# Side-chain swaps in a minibinder against an LpdD-like domain

An exposed β-strand poses a particular chemical problem. Its backbone offers hydrogen bonds to almost any strand that lines up beside it, so a selective binder must also fit the surrounding side chains, both greasy and charged. The site here, on the LpdD-like chaperone-like domain-containing protein from Methanosarcinales, was of this kind.

Target sequence: MNLPILTKLTSRGELVLEHRNIGDDIIVTLTGGDGHVGAVAVGHYDNTGGHASSSVITLPSHRDDAIALDAARKITSATHNTTILTAGIHFPDITNEEIREVLSKADELINDLIRALEEA

Starting minibinder, 66 residues: RITIYEIIFDEDGNIIEPERKESDGDIYIEVIEILSIIVTEDALYVLVRKEYEGETRYAIIRIDLN

Modelled complex:
């Protein structure tokens, strides 16, 4: 089942999360501001060890890589399915306080997705 | 465990020997530019520009999905 677009508003603008399934795989796009893809991550569940791990291919932007890496791991940890997550969040001249807000809202969006996937 | 292949092209378009990475933990690959992302049933393919031995090269990064 594909959910519609999930959104959260920050003081700098809207974060948008879209997802779809390809079989058991979960494809997620997380965007905000005038961003383009800054990172793509894969979450993989290790049935032997009982944990999720992730890999990230990233531009030298520490925000998109951390968001993508953590989000892909979190989704896969909850679903036990492979996640492919692209992140592109860019707000010019963002302050440290605004960055913390964006990170918090992005995490809320990921939690909302996980809840929706578990209820479906 | 995640398996990743990097296929790096030289300036003439020839393949430099591919590198295979495998880890139970996280793998982090920094690139200069992400050019294309293709998802198949078995793998994620990402066309990138990245630094290799002090030069910018095109590369295909393949991440196994299964």
């Amino acid at each position: 089942m594909n959910l519609p677009i999930l959104t959260k508003l920050t003081s700098r603008g809207e974060l948008v999360l879209e997802h779809r399934n390809i079989g058991d795989d979960i494809i997620v796009t997380l965007t905000g501001g005038d961003g383009h893809v800054g990172a793509v991550a894969v979450g993989h569940y290790d049935n032997t060890g009982g944990h999720a791990s992730s890999s990230v291919i990233t531009l030298p932007s520490h925000r998109d890589d951390a968001i993508a890496l953590d989000a892909a791991r979190k989704i896969t940890s909850a679903t036990h399915n492979t996640t492919i997550l692209t992140a592109g969040i860019h707000f010019p001249d963002i302050t440290n306080e605004e960055i913390r807000e964006v990170l918090s809202k992005a995490d809320e969006l990921i939690n909302d997705l996980i809840r929706a996937l578990e209820e479906a | 465990r995640i398996t990743i292949y990097e296929i790096i092209f030289d300036e003439d378009g020839n393949i430099i020997e591919p590198e295979r990475k495998e880890s139970d933990g996280d793998i982090y690959i920094e690139v200069i530019e992400i050019l294309s992302i293709i998802v198949t049933e078995d793998a994620l393919y990402v066309l990138v520009r990245k630094e290799y031995e002090g030069e910018t090269r095109y590369a295909i990064i393949r991440i196994d999905l299964n």

All structures and binding effects described here were computed, and would need experiments to confirm them.

In the starting model, binder residues I27, I29 and V31 paired backbone to backbone with target S54, V56 and T58. Nonpolar side chains from the binder's later strands covered target V40, V42, I57 and I84, while binder D26 formed a salt bridge with target R73. In each round, a script made swaps in the best design so far, called the template, and the variant was compared with it.

## Round 1: I2L and E30K

Swapping I2L in the binder's first strand and E30K in its third left the modelled interface about the same. Leucine kept target H44 and reached V42, but gave up S53, S54 and S55. Lysine lost the glutamate's contact with target P60 and only grazed T58. Neither swap was kept.

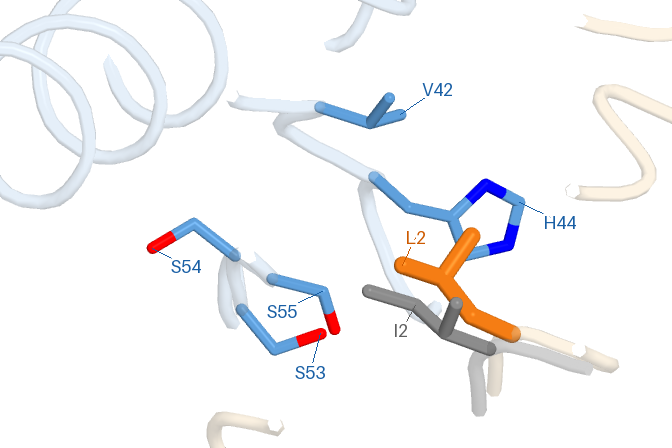
I2L beside target V42, H44 and S53 to S55, with the old side chain gray, the new one orange and target residues blue. Only one of the repeated predictions is pictured each time, with dashes for its possible hydrogen bonds; the text follows the consensus of the predictions, so the two can differ.

## Round 2: L44Y

With L44Y, in the fifth strand, the modelled interface deteriorated. Leucine had rested against target I84, whereas the tyrosine variant could not be placed reliably. A larger ring with a polar tip may have fitted this nonpolar patch poorly, and leucine stayed.

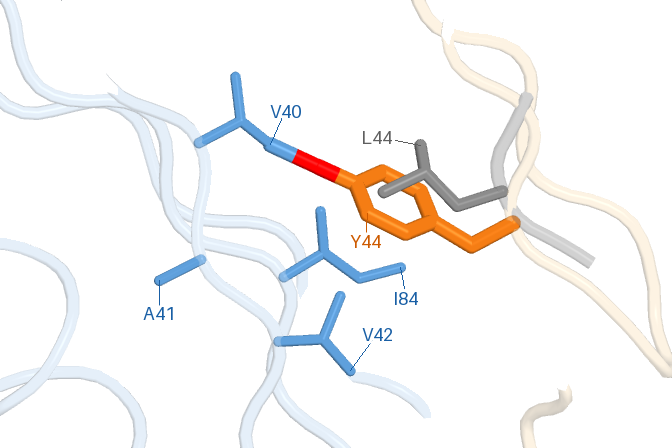
L44Y with target V40, A41, V42 and I84.

## Round 3: V48L

The modelled interface deteriorated after V48L, also in the fifth strand. Valine had made only glancing contact with target I57, and the variant's position was uncertain, so the contacts did not explain the loss. The swap was dropped.

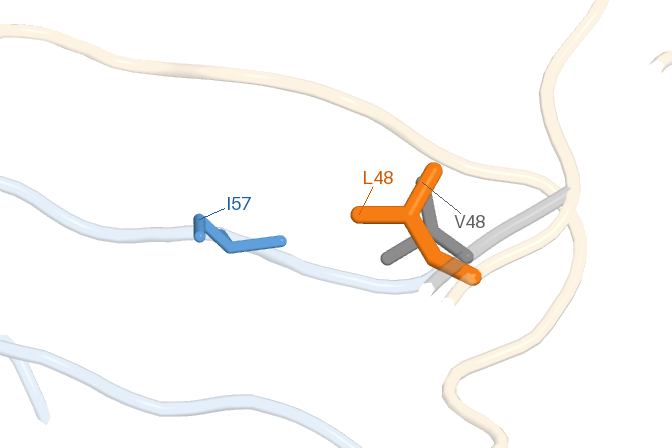
V48L near target I57.

## Round 4: R1S

R1S, at the binder's N-terminus, made little difference to the modelled interface. A backbone hydrogen bond to target H44 disappeared, and binder I2 lost contact with target S54 and S55. These interactions appeared dispensable, but the template kept its arginine.

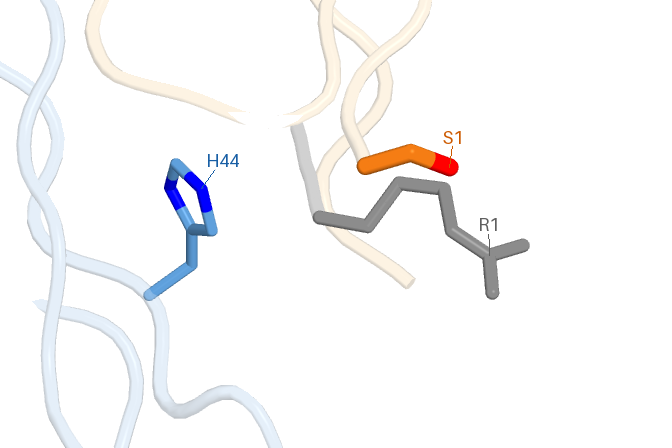
R1S beside target H44.

## Round 5: V31I

The swap V31I, in the loop after the third strand, caused the modelled interface to deteriorate. Valine had touched target I57 while its backbone bonded to T58. The isoleucine variant had no dependable placement and was discarded. One extra methyl group may have crowded the end of the strand pairing.

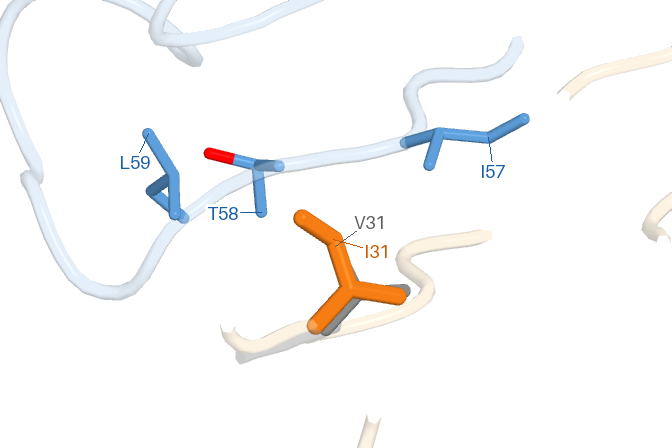
V31I with target I57, T58 and L59.

## Round 6: I37M and I63V

Together, I37M in the fourth strand and I63V in the sixth left the modelled interface essentially unchanged. The longer methionine kept target V40 and reached T86, while the shorter valine kept target V42 but lost I57. Binder I27 gained a backbone hydrogen bond to target S55, and binder L65 lost one to target T82. Gains and losses may have cancelled, and the template stood.

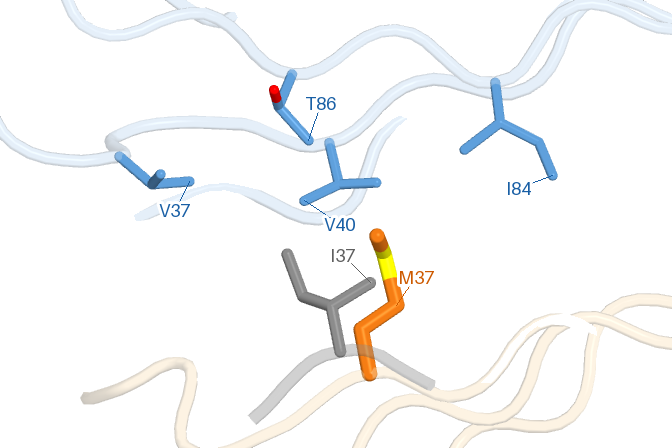
I37M among target V37, V40, I84 and T86.

## Round 7: I29A

After I29A, in the third strand, the modelled interface deteriorated sharply. Isoleucine had lain against target I57 while pairing with the backbones of V56 and T58, and the variant found no reliable position. Alanine can make the same backbone bonds, so the likely loss was nonpolar bulk, along with isoleucine's preference for strands. I29 was retained.

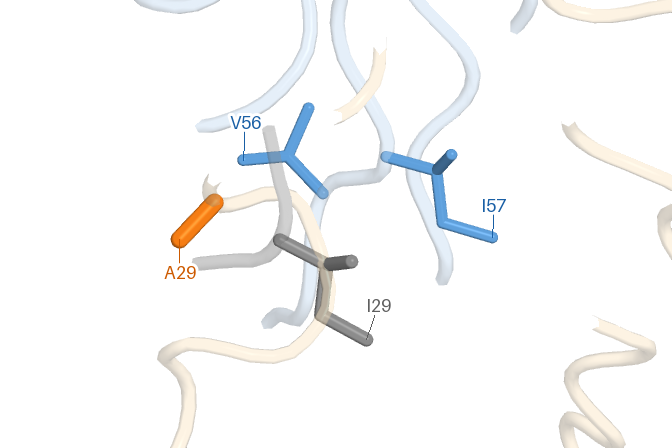
I29A overlaid on the template's pose, with target V56 and I57.

## Round 8: Y28T

The modelled interface held steady with Y28T, in the third strand. Tyrosine had covered target V56, T58 and D65, hydrogen-bonding to the last, whereas threonine touched only V56. Binder I2 and E30 also lost their respective contacts with target H44 and P60. The ring apparently contributed less than its reach suggested, though the swap was not adopted.

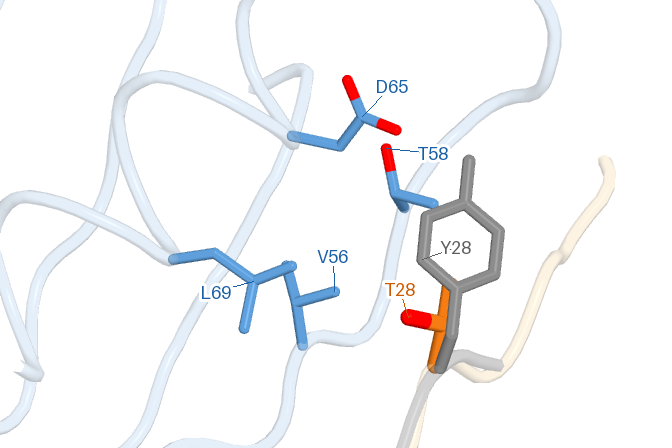
Y28T with target V56, T58, D65 and L69.

## Round 9: Y28R and E30T

Pairing Y28R with E30T in the third strand brought no clear change in the modelled interface. Arginine kept target V56 and formed a salt bridge with D65, and threonine preserved the contact with target P60. Binder I29, however, lost its packing against target I57. An exposed salt bridge often barely repays the cost of shedding water, which may have applied here. The template remained as it was.

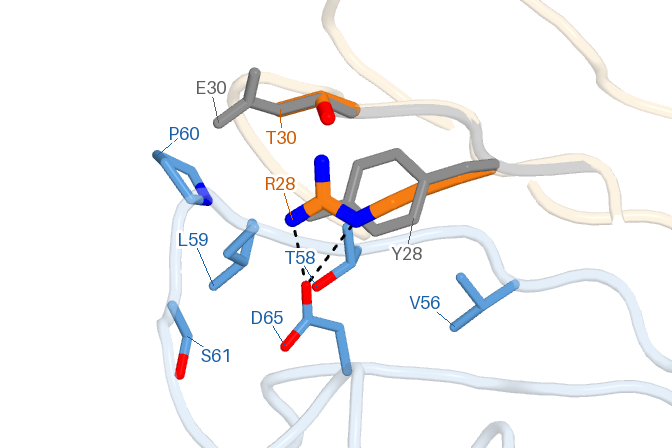
Y28R and E30T with target V56, T58, P60 and D65.

## Round 10: V31S and L44Y

When the loop swap V31S accompanied L44Y in the fifth strand, the modelled interface deteriorated greatly. The original residues had contacted target I57 and I84, respectively, and the rejected variant could not be positioned with confidence. L44Y alone had done less damage, suggesting that a small polar serine at binder position 31 added to the harm.

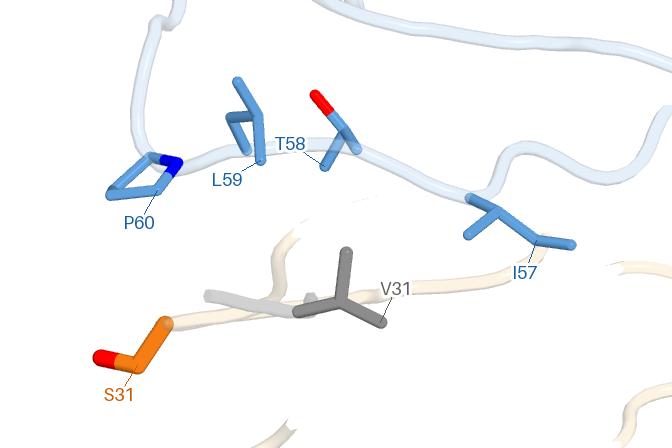
V31S superimposed on the template's pose, beside target I57 to P60.

## Round 11: I2L and Y28V

Combining I2L and Y28V, in the first and third strands, left the modelled interface comparable to the template's. Of their predecessors' contacts, leucine retained only target H44 and valine only target V56. Binder I27 traded a backbone bond with target S54 for one with S55. Both positions seemed tolerant of reduced contact, but neither swap was carried forward.

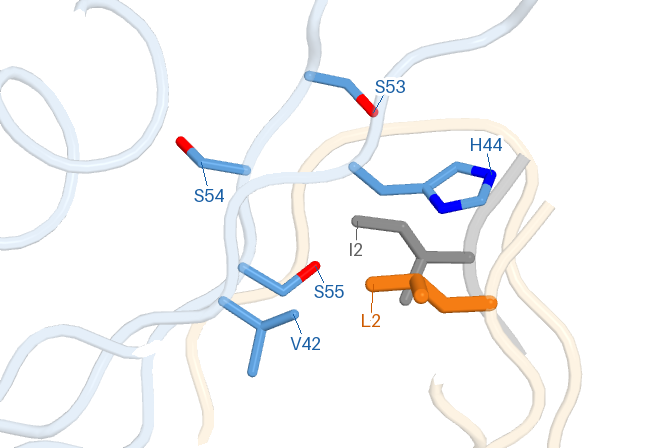
I2L with target V42, H44 and S53 to S55.

## Round 12: Y28V and E30Y

With Y28V and E30Y in the third strand, the modelled interface neither improved nor deteriorated appreciably. Valine again held only target V56, while the new tyrosine added target T58 to the existing P60 contact. Binder I34 also reached target A39 and L59. These new contacts brought no net predicted benefit, so the pair was set aside.

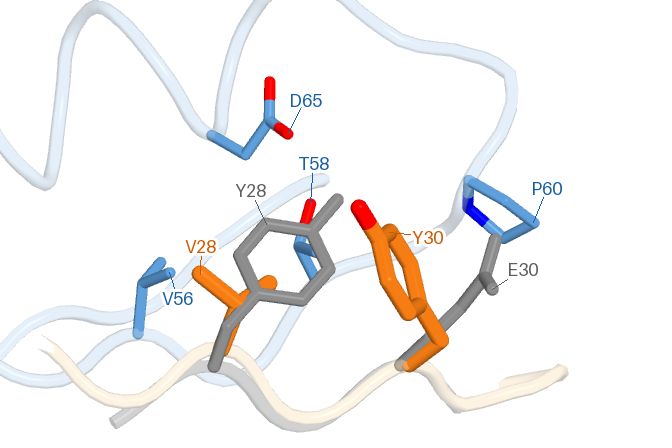
Y28V and E30Y beside target V56, T58, P60 and D65.

## Round 13: Y28V

On its own, Y28V left the modelled interface much as before. Valine kept target V56 without reaching T58 or D65, and binder E30 slipped away from target P60. Every residue tried at binder position 28 had touched target V56, which perhaps sufficed. The starting design remained the template.

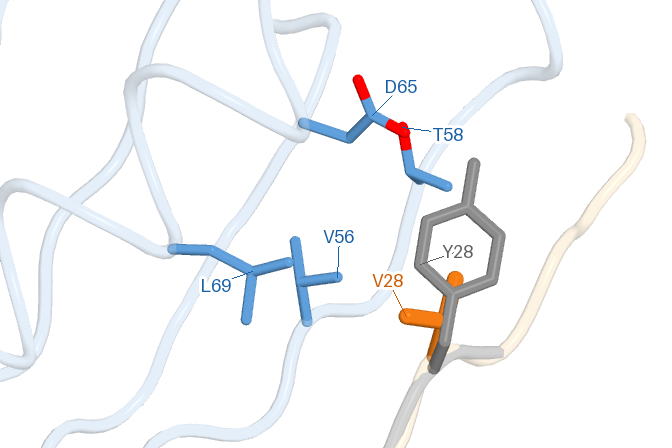
Y28V with target V56, T58, D65 and L69.

## Round 14: E41N

The loop swap E41N had no appreciable effect on the modelled interface. Glutamate had only brushed target D25, and asparagine made no lasting contact. Any repulsion between the two acids was probably too weak to matter, and the swap was not kept.

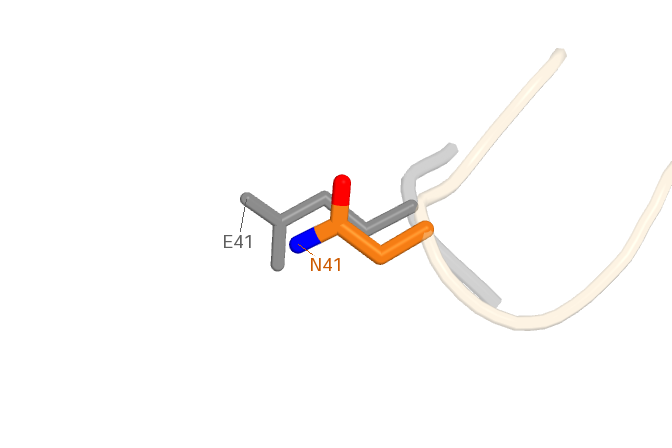
E41N, with no target residue near enough to draw.

## Round 15: I2Y

With I2Y, in the first strand, the modelled interface improved greatly. Isoleucine had touched target H44 and S53 to S55, whereas tyrosine settled against just H44 and S55. Elsewhere, binder L44 gained target V42, binder D26 lost its packing against target S54, and binder D24 no longer sat near the like-charged target D46.

A flat aromatic ring can pack well against histidine, which might explain why tyrosine helped when the variants with leucine here had not. Reduced charge repulsion may also have contributed. This variant became the template.

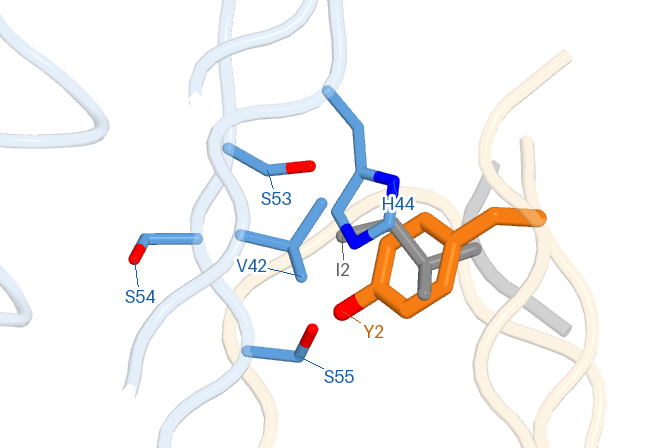
I2Y beside target V42, H44 and S53 to S55.

## Round 16: I29T and V31I

Introducing I29T and V31I, in the third strand and the following loop, made the modelled interface deteriorate severely. Both original residues had combined backbone pairing with contact to target I57, and the variant had no trustworthy placement. V31I had already hurt alone, and threonine's polarity may have added to that, although its share was not isolated. Both swaps were dropped.

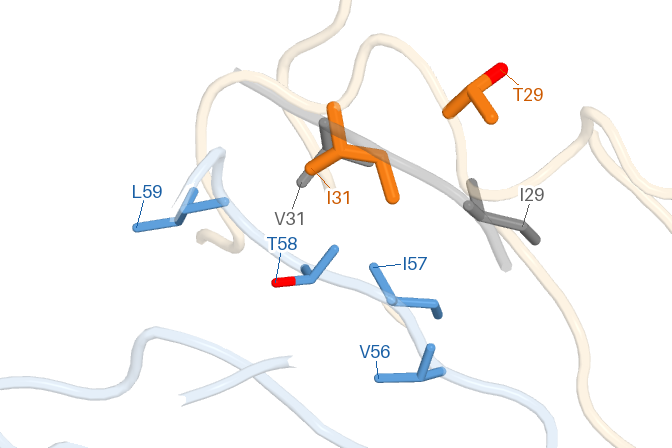
I29T and V31I overlaid on the template's pose, with target V56 to L59.

## Round 17: I29S

The modelled interface deteriorated steeply with the third-strand swap I29S. Serine offered little to replace isoleucine's nonpolar surface against target I57, and the variant's position was unresolved. As with alanine and the threonine-containing pair, the result suggested that this stretch of backbone pairing needed hydrophobic support. The template kept I29.

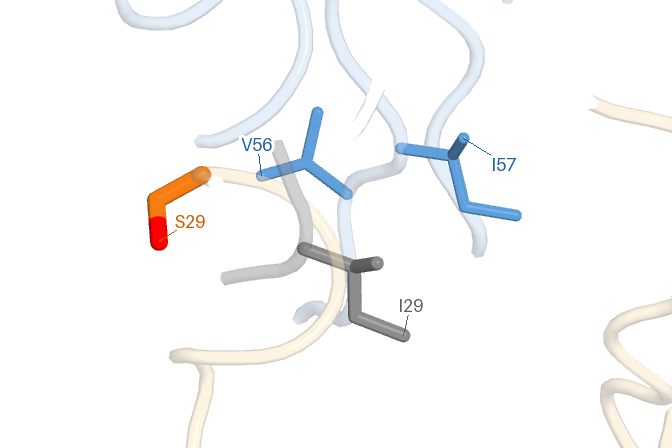
I29S superimposed on the template's pose, with target V56 and I57.

## Round 18: Y28V and I32L

When Y28V in the third strand was joined by I32L in the fourth, the modelled interface improved. Valine kept target V56 and gave up T58 and D65, while leucine, like the isoleucine before it, only skimmed target L59. These contacts did not explain the gain. Y28V had been neutral on the earlier template and I32L was never tried alone, so the credit belonged to the pair. Both entered the template.

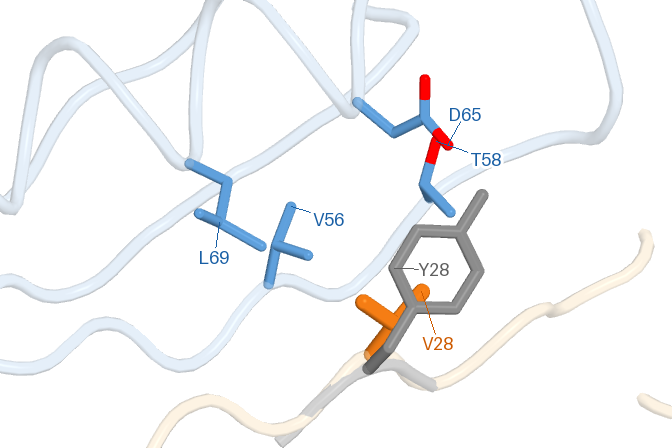
Y28V near target V56, T58, D65 and L69.

## Round 19: E19I and E51L

E19I in the second strand and E51L in the fifth left the modelled interface about level. Neither position had a stable target contact before or after, so the added nonpolar surface presumably had nothing on the target to cover. The template kept both glutamates.

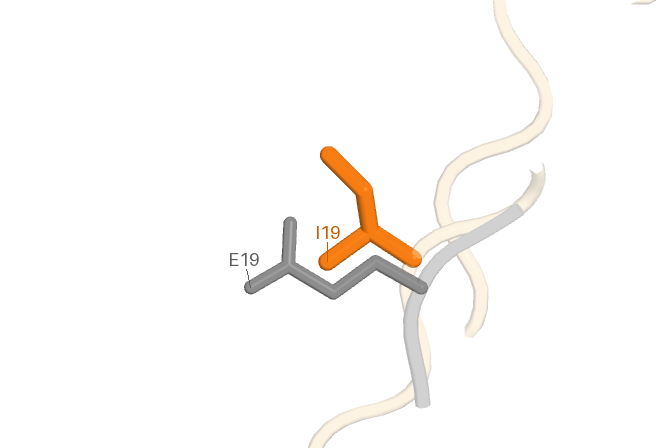
E19I, with no target residue close enough to show.

## The final design

The best design overall carried I2Y, Y28V and I32L. Its modelled interface was greatly improved over the start and was predicted with confidence.

Final sequence: RYTIYEIIFDEDGNIIEPERKESDGDIVIEVLEILSIIVTEDALYVLVRKEYEGETRYAIIRIDLN

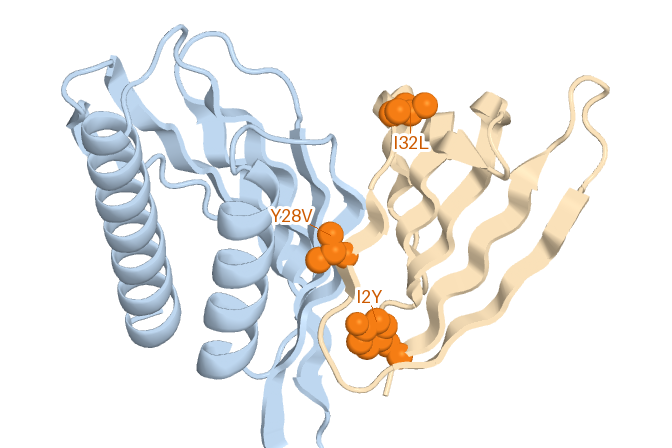
The whole final complex, with the target pale blue, the binder pale orange and the side chains from I2Y, Y28V and I32L as orange spheres.

## What this target wanted from a binder

The predictions favored a paired strand supported by closely fitted nonpolar side chains. Binder I27, I29 and V31 supplied the backbone bonds to target S54, V56 and T58, with isoleucine preferred at binder position 29 and valine at 31, both against target I57. Binder I37, V39, L44, V46, I61, I63 and L65 covered the patch formed by target V40, V42, I57 and I84, though several were never varied. The salt bridge from binder D26 to target R73 also persisted untested.

At the edge of the site, the predictions most clearly favored tyrosine at binder position 2, against target H44 and S55. Valine at binder position 28 and leucine at 32 were favored as a pair, while positions 28 and 30 accepted quite varied chemistry.

The swaps to avoid were small or polar residues at binder position 29, isoleucine or probably serine at 31, tyrosine at 44 and leucine at 48. Variants that added a salt bridge to target D65, or nonpolar residues away from the interface, brought no predicted gain.